Designing a nanobody against an arginine repressor

The target is an arginine repressor from a termite gut metagenome, and the chain used here may be just one domain of the protein.

Target sequence: MQFSNNLAVIKTRPGYASGMAYDIDNRECRDILGTVAGDDTIILVLREKTKADAIRNFLSNIIPNV

The site of interest includes helical residues Y16, S18, G19, M20, Y22, D23 and S60, along with loop residues R13 to G15 and N61 to N65. The binder is a 118-residue nanobody, numbered sequentially rather than by an antibody scheme.

Starting sequence: QVQLVESGGGLVQAGGSLRLSCAASRSIDDFIAIGWYRQAPGKQRELVADIVSLSYIRYADSVKGRFTIARDNAKNTAYLQMNSLKPEDTAVYYCNAVDRKDDDEELWGQGTQVTVSS

A model of the two together, with the target as the first chain:
């Protein structure tokens, strides 16, 4: 998972990005404003001043090697 | 080594029901996907249903409304409830699981025959 400003980019196994993004959206994390999923890529839109470690901990049971 | 053990196949008349089970030798939370594929004679293997990540469910168009996939994490088992069976559902049904980690491990069961007589 790589961070750029208020964006985080997650690479997934091909075909599974939308399923993982669906689970992220259902968690309703305050610091995640939303997600966009392609085939192997998820983009998270983060609230300002969101700490990377908080997001990594939040997603650790959905996304391996976060 | 992780194994998938299928059960519940058999012969059934059209309109009948079967319930397939796929027991995993470890937690199904370790998989990014668990579900069922099928292959009829002379056809390519096709996805029937799976659960992706935690709760995202996919169905083939041909089985929507008739088949239901579910999982029981306490038993490490996935279920495929097949209702209103048709002769075209006749196939070998394979349990499939994909490891959540980047190791690219993909597992297949041995297959169970489902035969729907008219």

All structures and effects below are computed predictions, plausible but never checked by experiment. Each design is made from the current lead and compared with it. At first that is the starting nanobody, which has no reliably modelled position on the target.

The first design, S55I in CDR2, is predicted to leave binding about the same. A small hydroxyl gives way to a branched hydrocarbon, but with neither version docking convincingly, there are no contacts to compare.

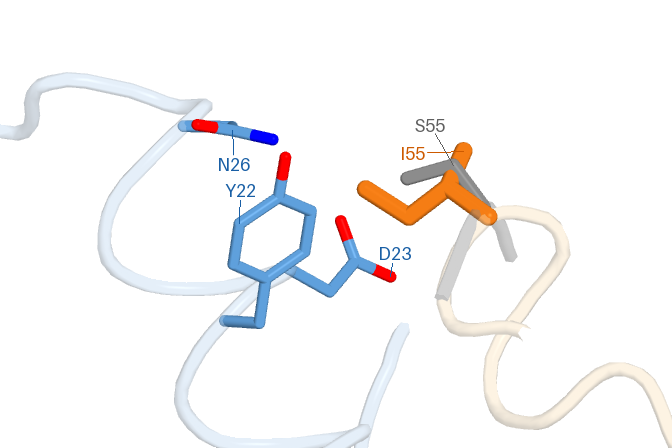
S55I near target Y22, D23 and N26, with the old side chain gray, the new one orange and target residues blue. In every panel, a dashed line is a polar contact in that particular model; a bond that most other predictions lack is treated as absent in the text.

S53P, also in CDR2, is expected to reduce affinity. Proline restricts the backbone and removes an amide hydrogen, which may not suit this loop, though the placement is too uncertain to say.

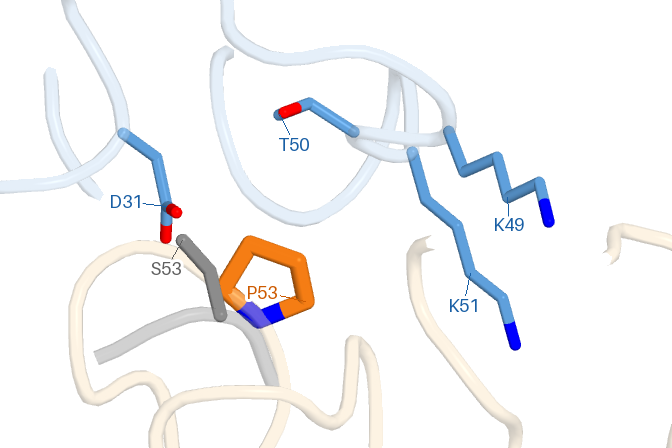
S53P with target D31, K49, T50 and K51, the old binder laid onto the new pose.

Pairing L54N in CDR2 with D102H in CDR3 makes no appreciable difference to predicted binding. One edit adds polarity and the other removes a negative charge, yet the nanobody still finds no definite seat.

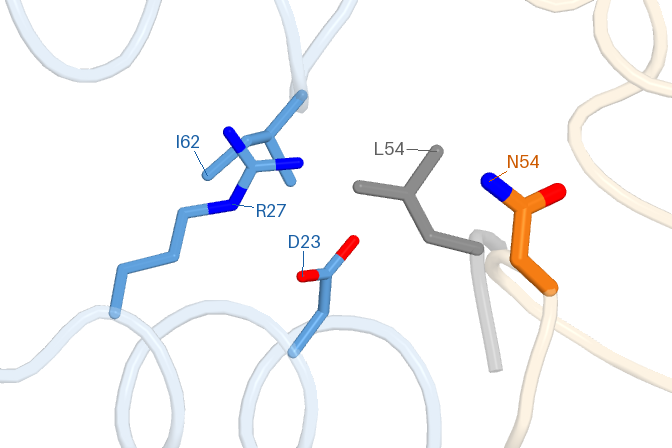
L54N with target D23, R27 and I62.

With S53H, predicted binding is impaired. An imidazole ring needs much more room than serine, so crowding is possible, but there is no dependable interface to check that against.

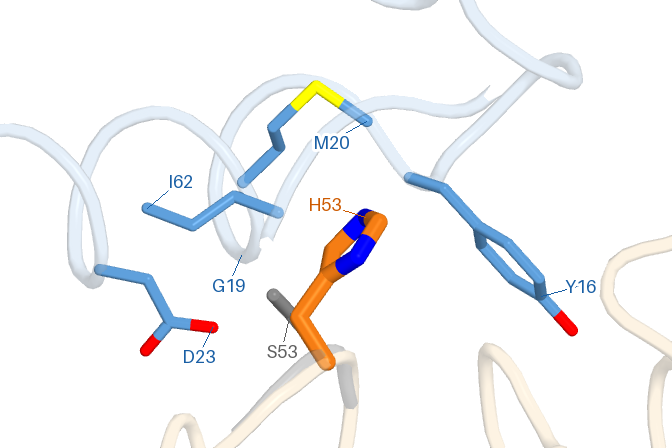
S53H with target Y16, G19, M20, D23 and I62.

D102P is expected to have little effect on affinity. Removing the charge while stiffening CDR3 leaves the docking as unresolved as before.

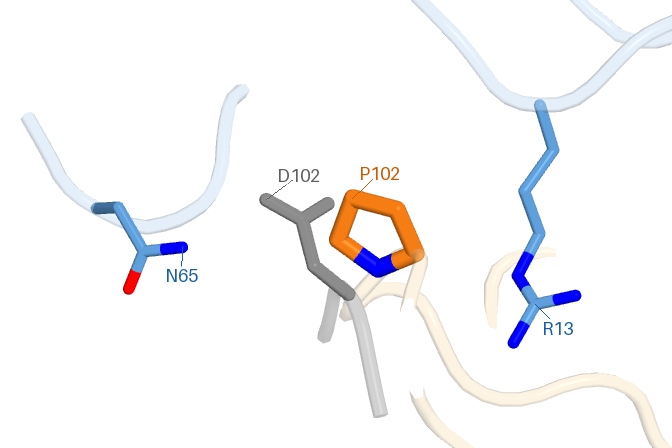
D102P with target R13 and N65.

S53K is predicted to impair binding. Again the pose is uncertain, but proline, histidine and lysine are chemically very different and all trail serine, which suggests that size matters at binder position 53.

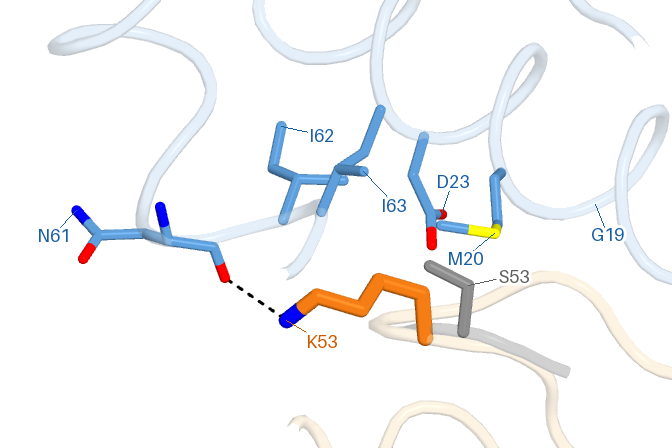
S53K with target G19, M20, D23 and N61 to I63.

For D104Y in CDR3, expected affinity is essentially unchanged. Tyrosine offers a broad surface for packing, but no trustworthy complex emerges. The starting sequence remains the current lead.

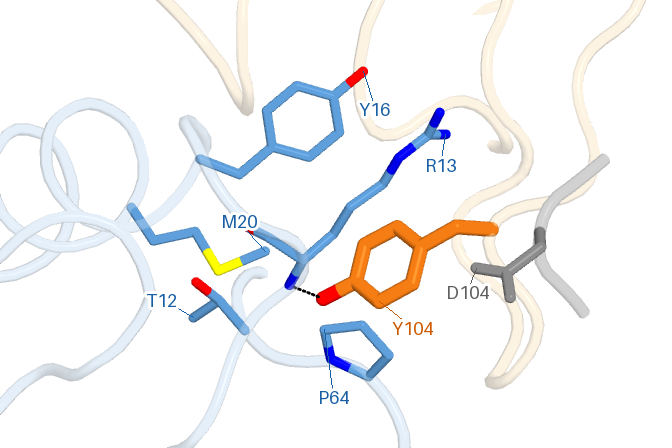
D104Y with target T12, R13, Y16, M20 and P64.

L54S is predicted to improve binding, and it becomes the current lead. The nanobody now takes a defined position, with its S54 hydrogen bonding to target D23 through both backbone and side chain. A carboxylate is a good acceptor for a serine hydroxyl, whereas leucine's side chain has nothing to donate. Asparagine can donate too and brought no gain alongside D102H, so serine's short reach probably matters as well.

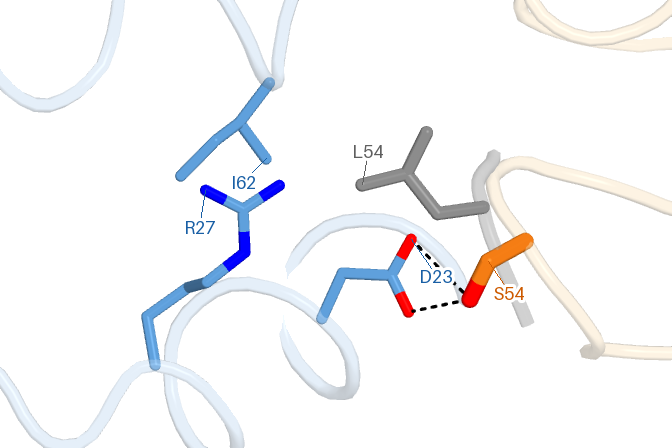
L54S with target D23, R27 and I62.

The next design combines Y56N in CDR2 with E105I in CDR3 and is expected to enhance affinity greatly. Both edits are carried forward. Binder Y56 lay against target S18 and G19, while the smaller N56 touches only G19. Position 105 makes no lasting contact with the target as either glutamate or isoleucine. The contacts do not explain the gain, and this comparison alone cannot divide the credit.

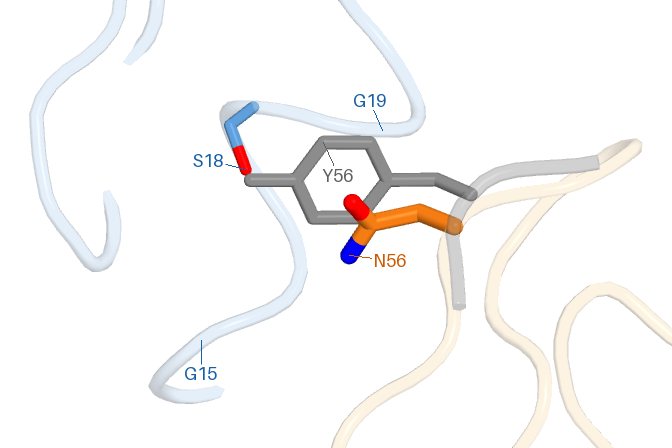
Y56N with target G15, S18 and G19.

S53R is predicted to impair binding severely. In the current lead, binder S53 nestles against target G19 and M20 and hydrogen bonds to D23; with arginine, the model can no longer place the nanobody reliably. A positive charge near D23 looks attractive on paper, but the loop seems to lie too close to the helix for so long a side chain.

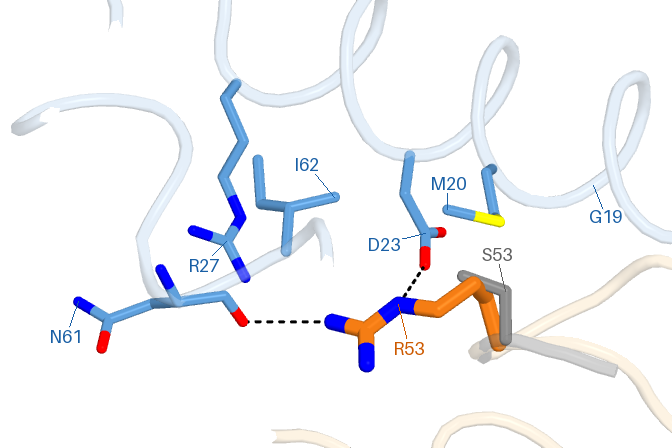
S53R with target G19, M20, D23, R27, N61 and I62.

A large drop in affinity is expected from D50S/R58G, both in CDR2. Binder D50 only grazed target Y16, while R58 rested against it, and neither replacement keeps a steady contact. New hydrogen bonds from binder N56 to target S18 and binder K101 to target N61 do not compensate. Uncovering Y16 is a plausible cause, although the edits are not tested separately.

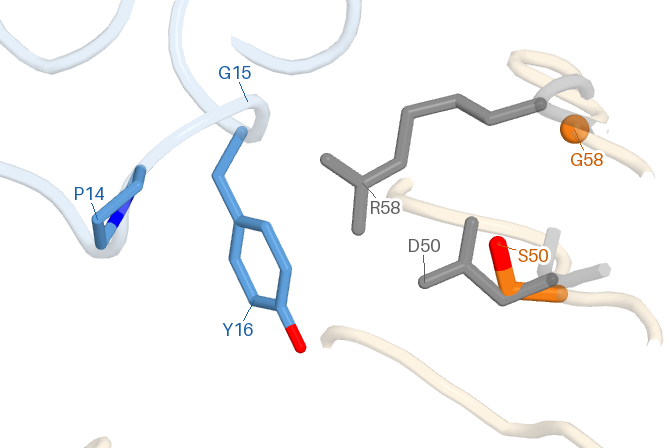
D50S/R58G with target P14, G15 and Y16.

V98Q/R100Y, in CDR3, is predicted to impair binding sharply. Binder V98 had packed against target R13 and Y16, and R100 had hydrogen bonded to the backbone of target I62. The variant has no well-defined pose. Glutamine puts a longer, polar group at a nonpolar contact, and tyrosine lacks arginine's flexible reach, so either edit could be responsible.

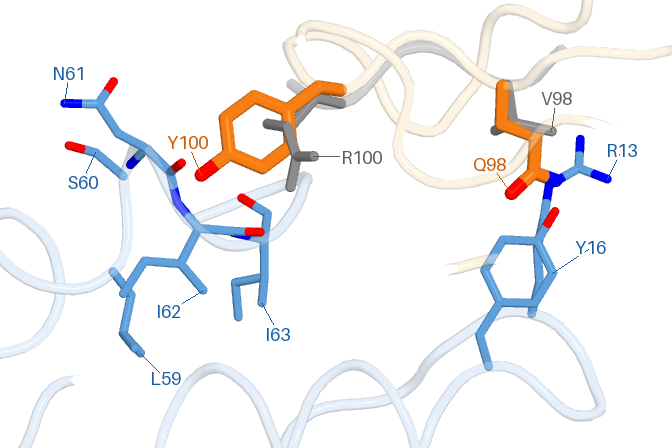
V98Q/R100Y laid onto the earlier design's pose, with target R13, Y16 and L59 to I63.

Combining R58S in CDR2 with K101T in CDR3 is expected to reduce affinity greatly. The docking becomes uncertain, where previously binder R58 covered target Y16 and binder K101 formed a main-chain hydrogen bond with the backbone of target N65. Threonine could in principle keep that bond, although its branching may alter the loop. Both designs that shorten R58 fare badly, which casts suspicion on that position without isolating it.

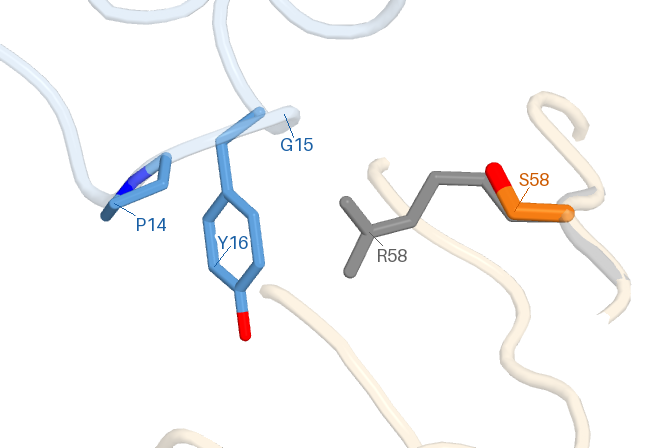
R58S laid onto the earlier design's pose, with target P14, G15 and Y16.

For A33G in CDR1, the prediction is heavily impaired binding. Binder A33 sits against target Y16, and without its methyl group the complex is no longer modelled with confidence. Glycine probably leaves a gap beside the aromatic ring and may also loosen the backbone. Even a tiny side chain can be an important piece of packing.

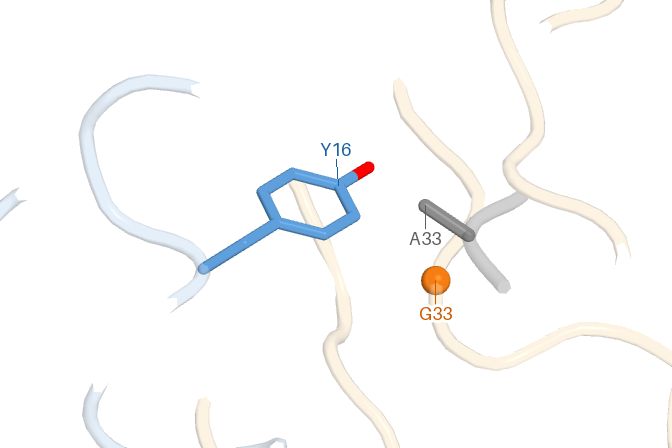
A33G with target Y16.

R100F on its own is expected to reduce affinity steeply. Binder R100 hydrogen bonds to the backbone of target I62, and the phenylalanine variant fails to settle on the target. An aromatic ring might seem a good neighbor for isoleucine, but it cannot donate to a backbone carbonyl. Together with the tyrosine design, this suggests a need for a long, flexible donor here.

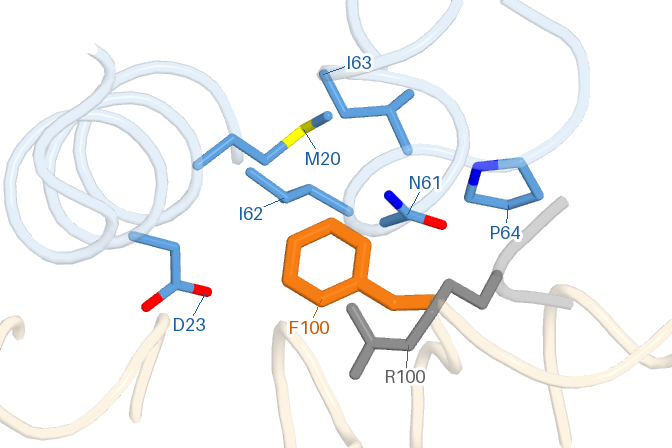
R100F with target M20, D23 and N61 to P64.

N56Y, which restores the original CDR2 residue, is predicted to bind about as well as the current lead, so N56 stays. Tyrosine touches target S18 again as well as G19. Binder R58 gains a hydrogen bond to the backbone of target G15, while binder S53 loses its packing on G19. Because this design keeps I105, it points to E105I as the main source of the earlier large gain. That effect would be indirect, perhaps through the shape of CDR3 or the removal of a negative charge.

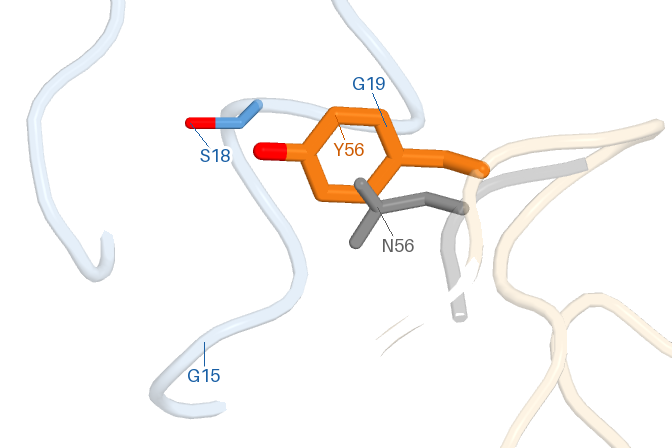
N56Y with target G15, S18 and G19.

S53G is expected to enhance affinity and joins the current lead. Serine had packed against target G19 and M20 and hydrogen bonded to D23, whereas glycine merely brushes D23. Lost contacts cannot account for a gain, but the series at this position is consistent: every larger replacement does worse than serine, and the smaller one does better. Glycine may let CDR2 lie against the helix with less strain.

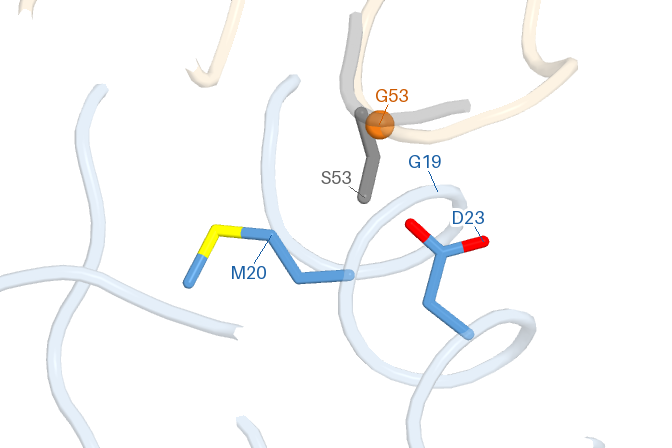
S53G with target G19, M20 and D23.

D50T/S54L, both in CDR2, is predicted to impair binding greatly. Binder T50 loses the light touch that D50 had on target Y16. Binder L54 packs against target Y22, D23 and N26 and keeps the backbone hydrogen bond to D23, but the side-chain bond is gone. Meanwhile, binder R58 leaves Y16 and forms a salt bridge with target D39. The result agrees with the earlier benefit of serine at 54, though D50T may contribute, and it shows that extra contacts need not make a better design.

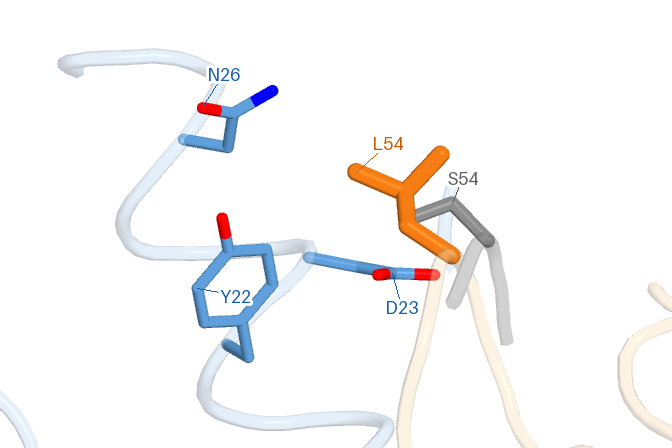
S54L with target Y22, D23 and N26.

The best design overall carries S53G/L54S/Y56N/E105I. It is predicted to bind far better than the starting nanobody, and its interface is modelled with confidence.

Final sequence: QVQLVESGGGLVQAGGSLRLSCAASRSIDDFIAIGWYRQAPGKQRELVADIVGSSNIRYADSVKGRFTIARDNAKNTAYLQMNSLKPEDTAVYYCNAVDRKDDDIELWGQGTQVTVSS

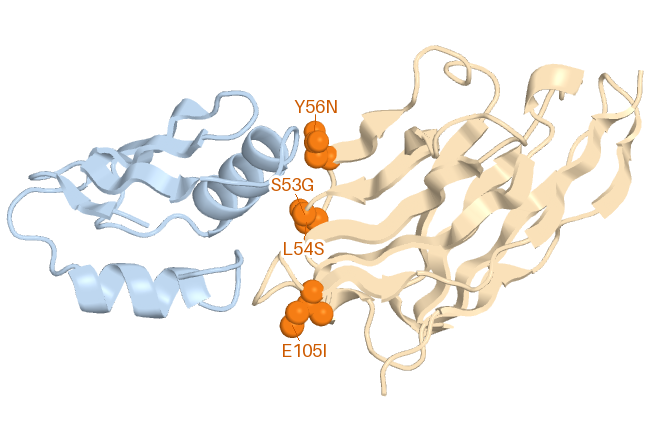
The whole final complex, with the target pale blue, the binder pale orange and side chains that differ from the start as orange spheres.

The predictions favor a binder that surrounds target Y16 with close packing. Binder I32, A33, V52, R58 and V98 all take part, with I32 also reaching target M20 and P64, and R58 hydrogen bonding to the backbone of target P14. Along the helix, they favor a compact CDR2, with glycine at 53 and serine at 54 to engage target D23. Position 56 accepts either asparagine or tyrosine.

At the target's loops, the modelled interface is more polar. Binder R100 bonds to the backbone of target I62, binder K101 and D103 bond to target N65, and target R13 is held by the D103 backbone and a salt bridge from binder E106. Isoleucine is favored over glutamate at binder position 105, despite making no steady contact.

The predictions argue against bulk or proline at binder position 53, glycine at 33, leucine at 54 and an aromatic ring in place of R100. D50, R58, V98 and K101 are also best left alone, with the caveat that each was changed only alongside another edit.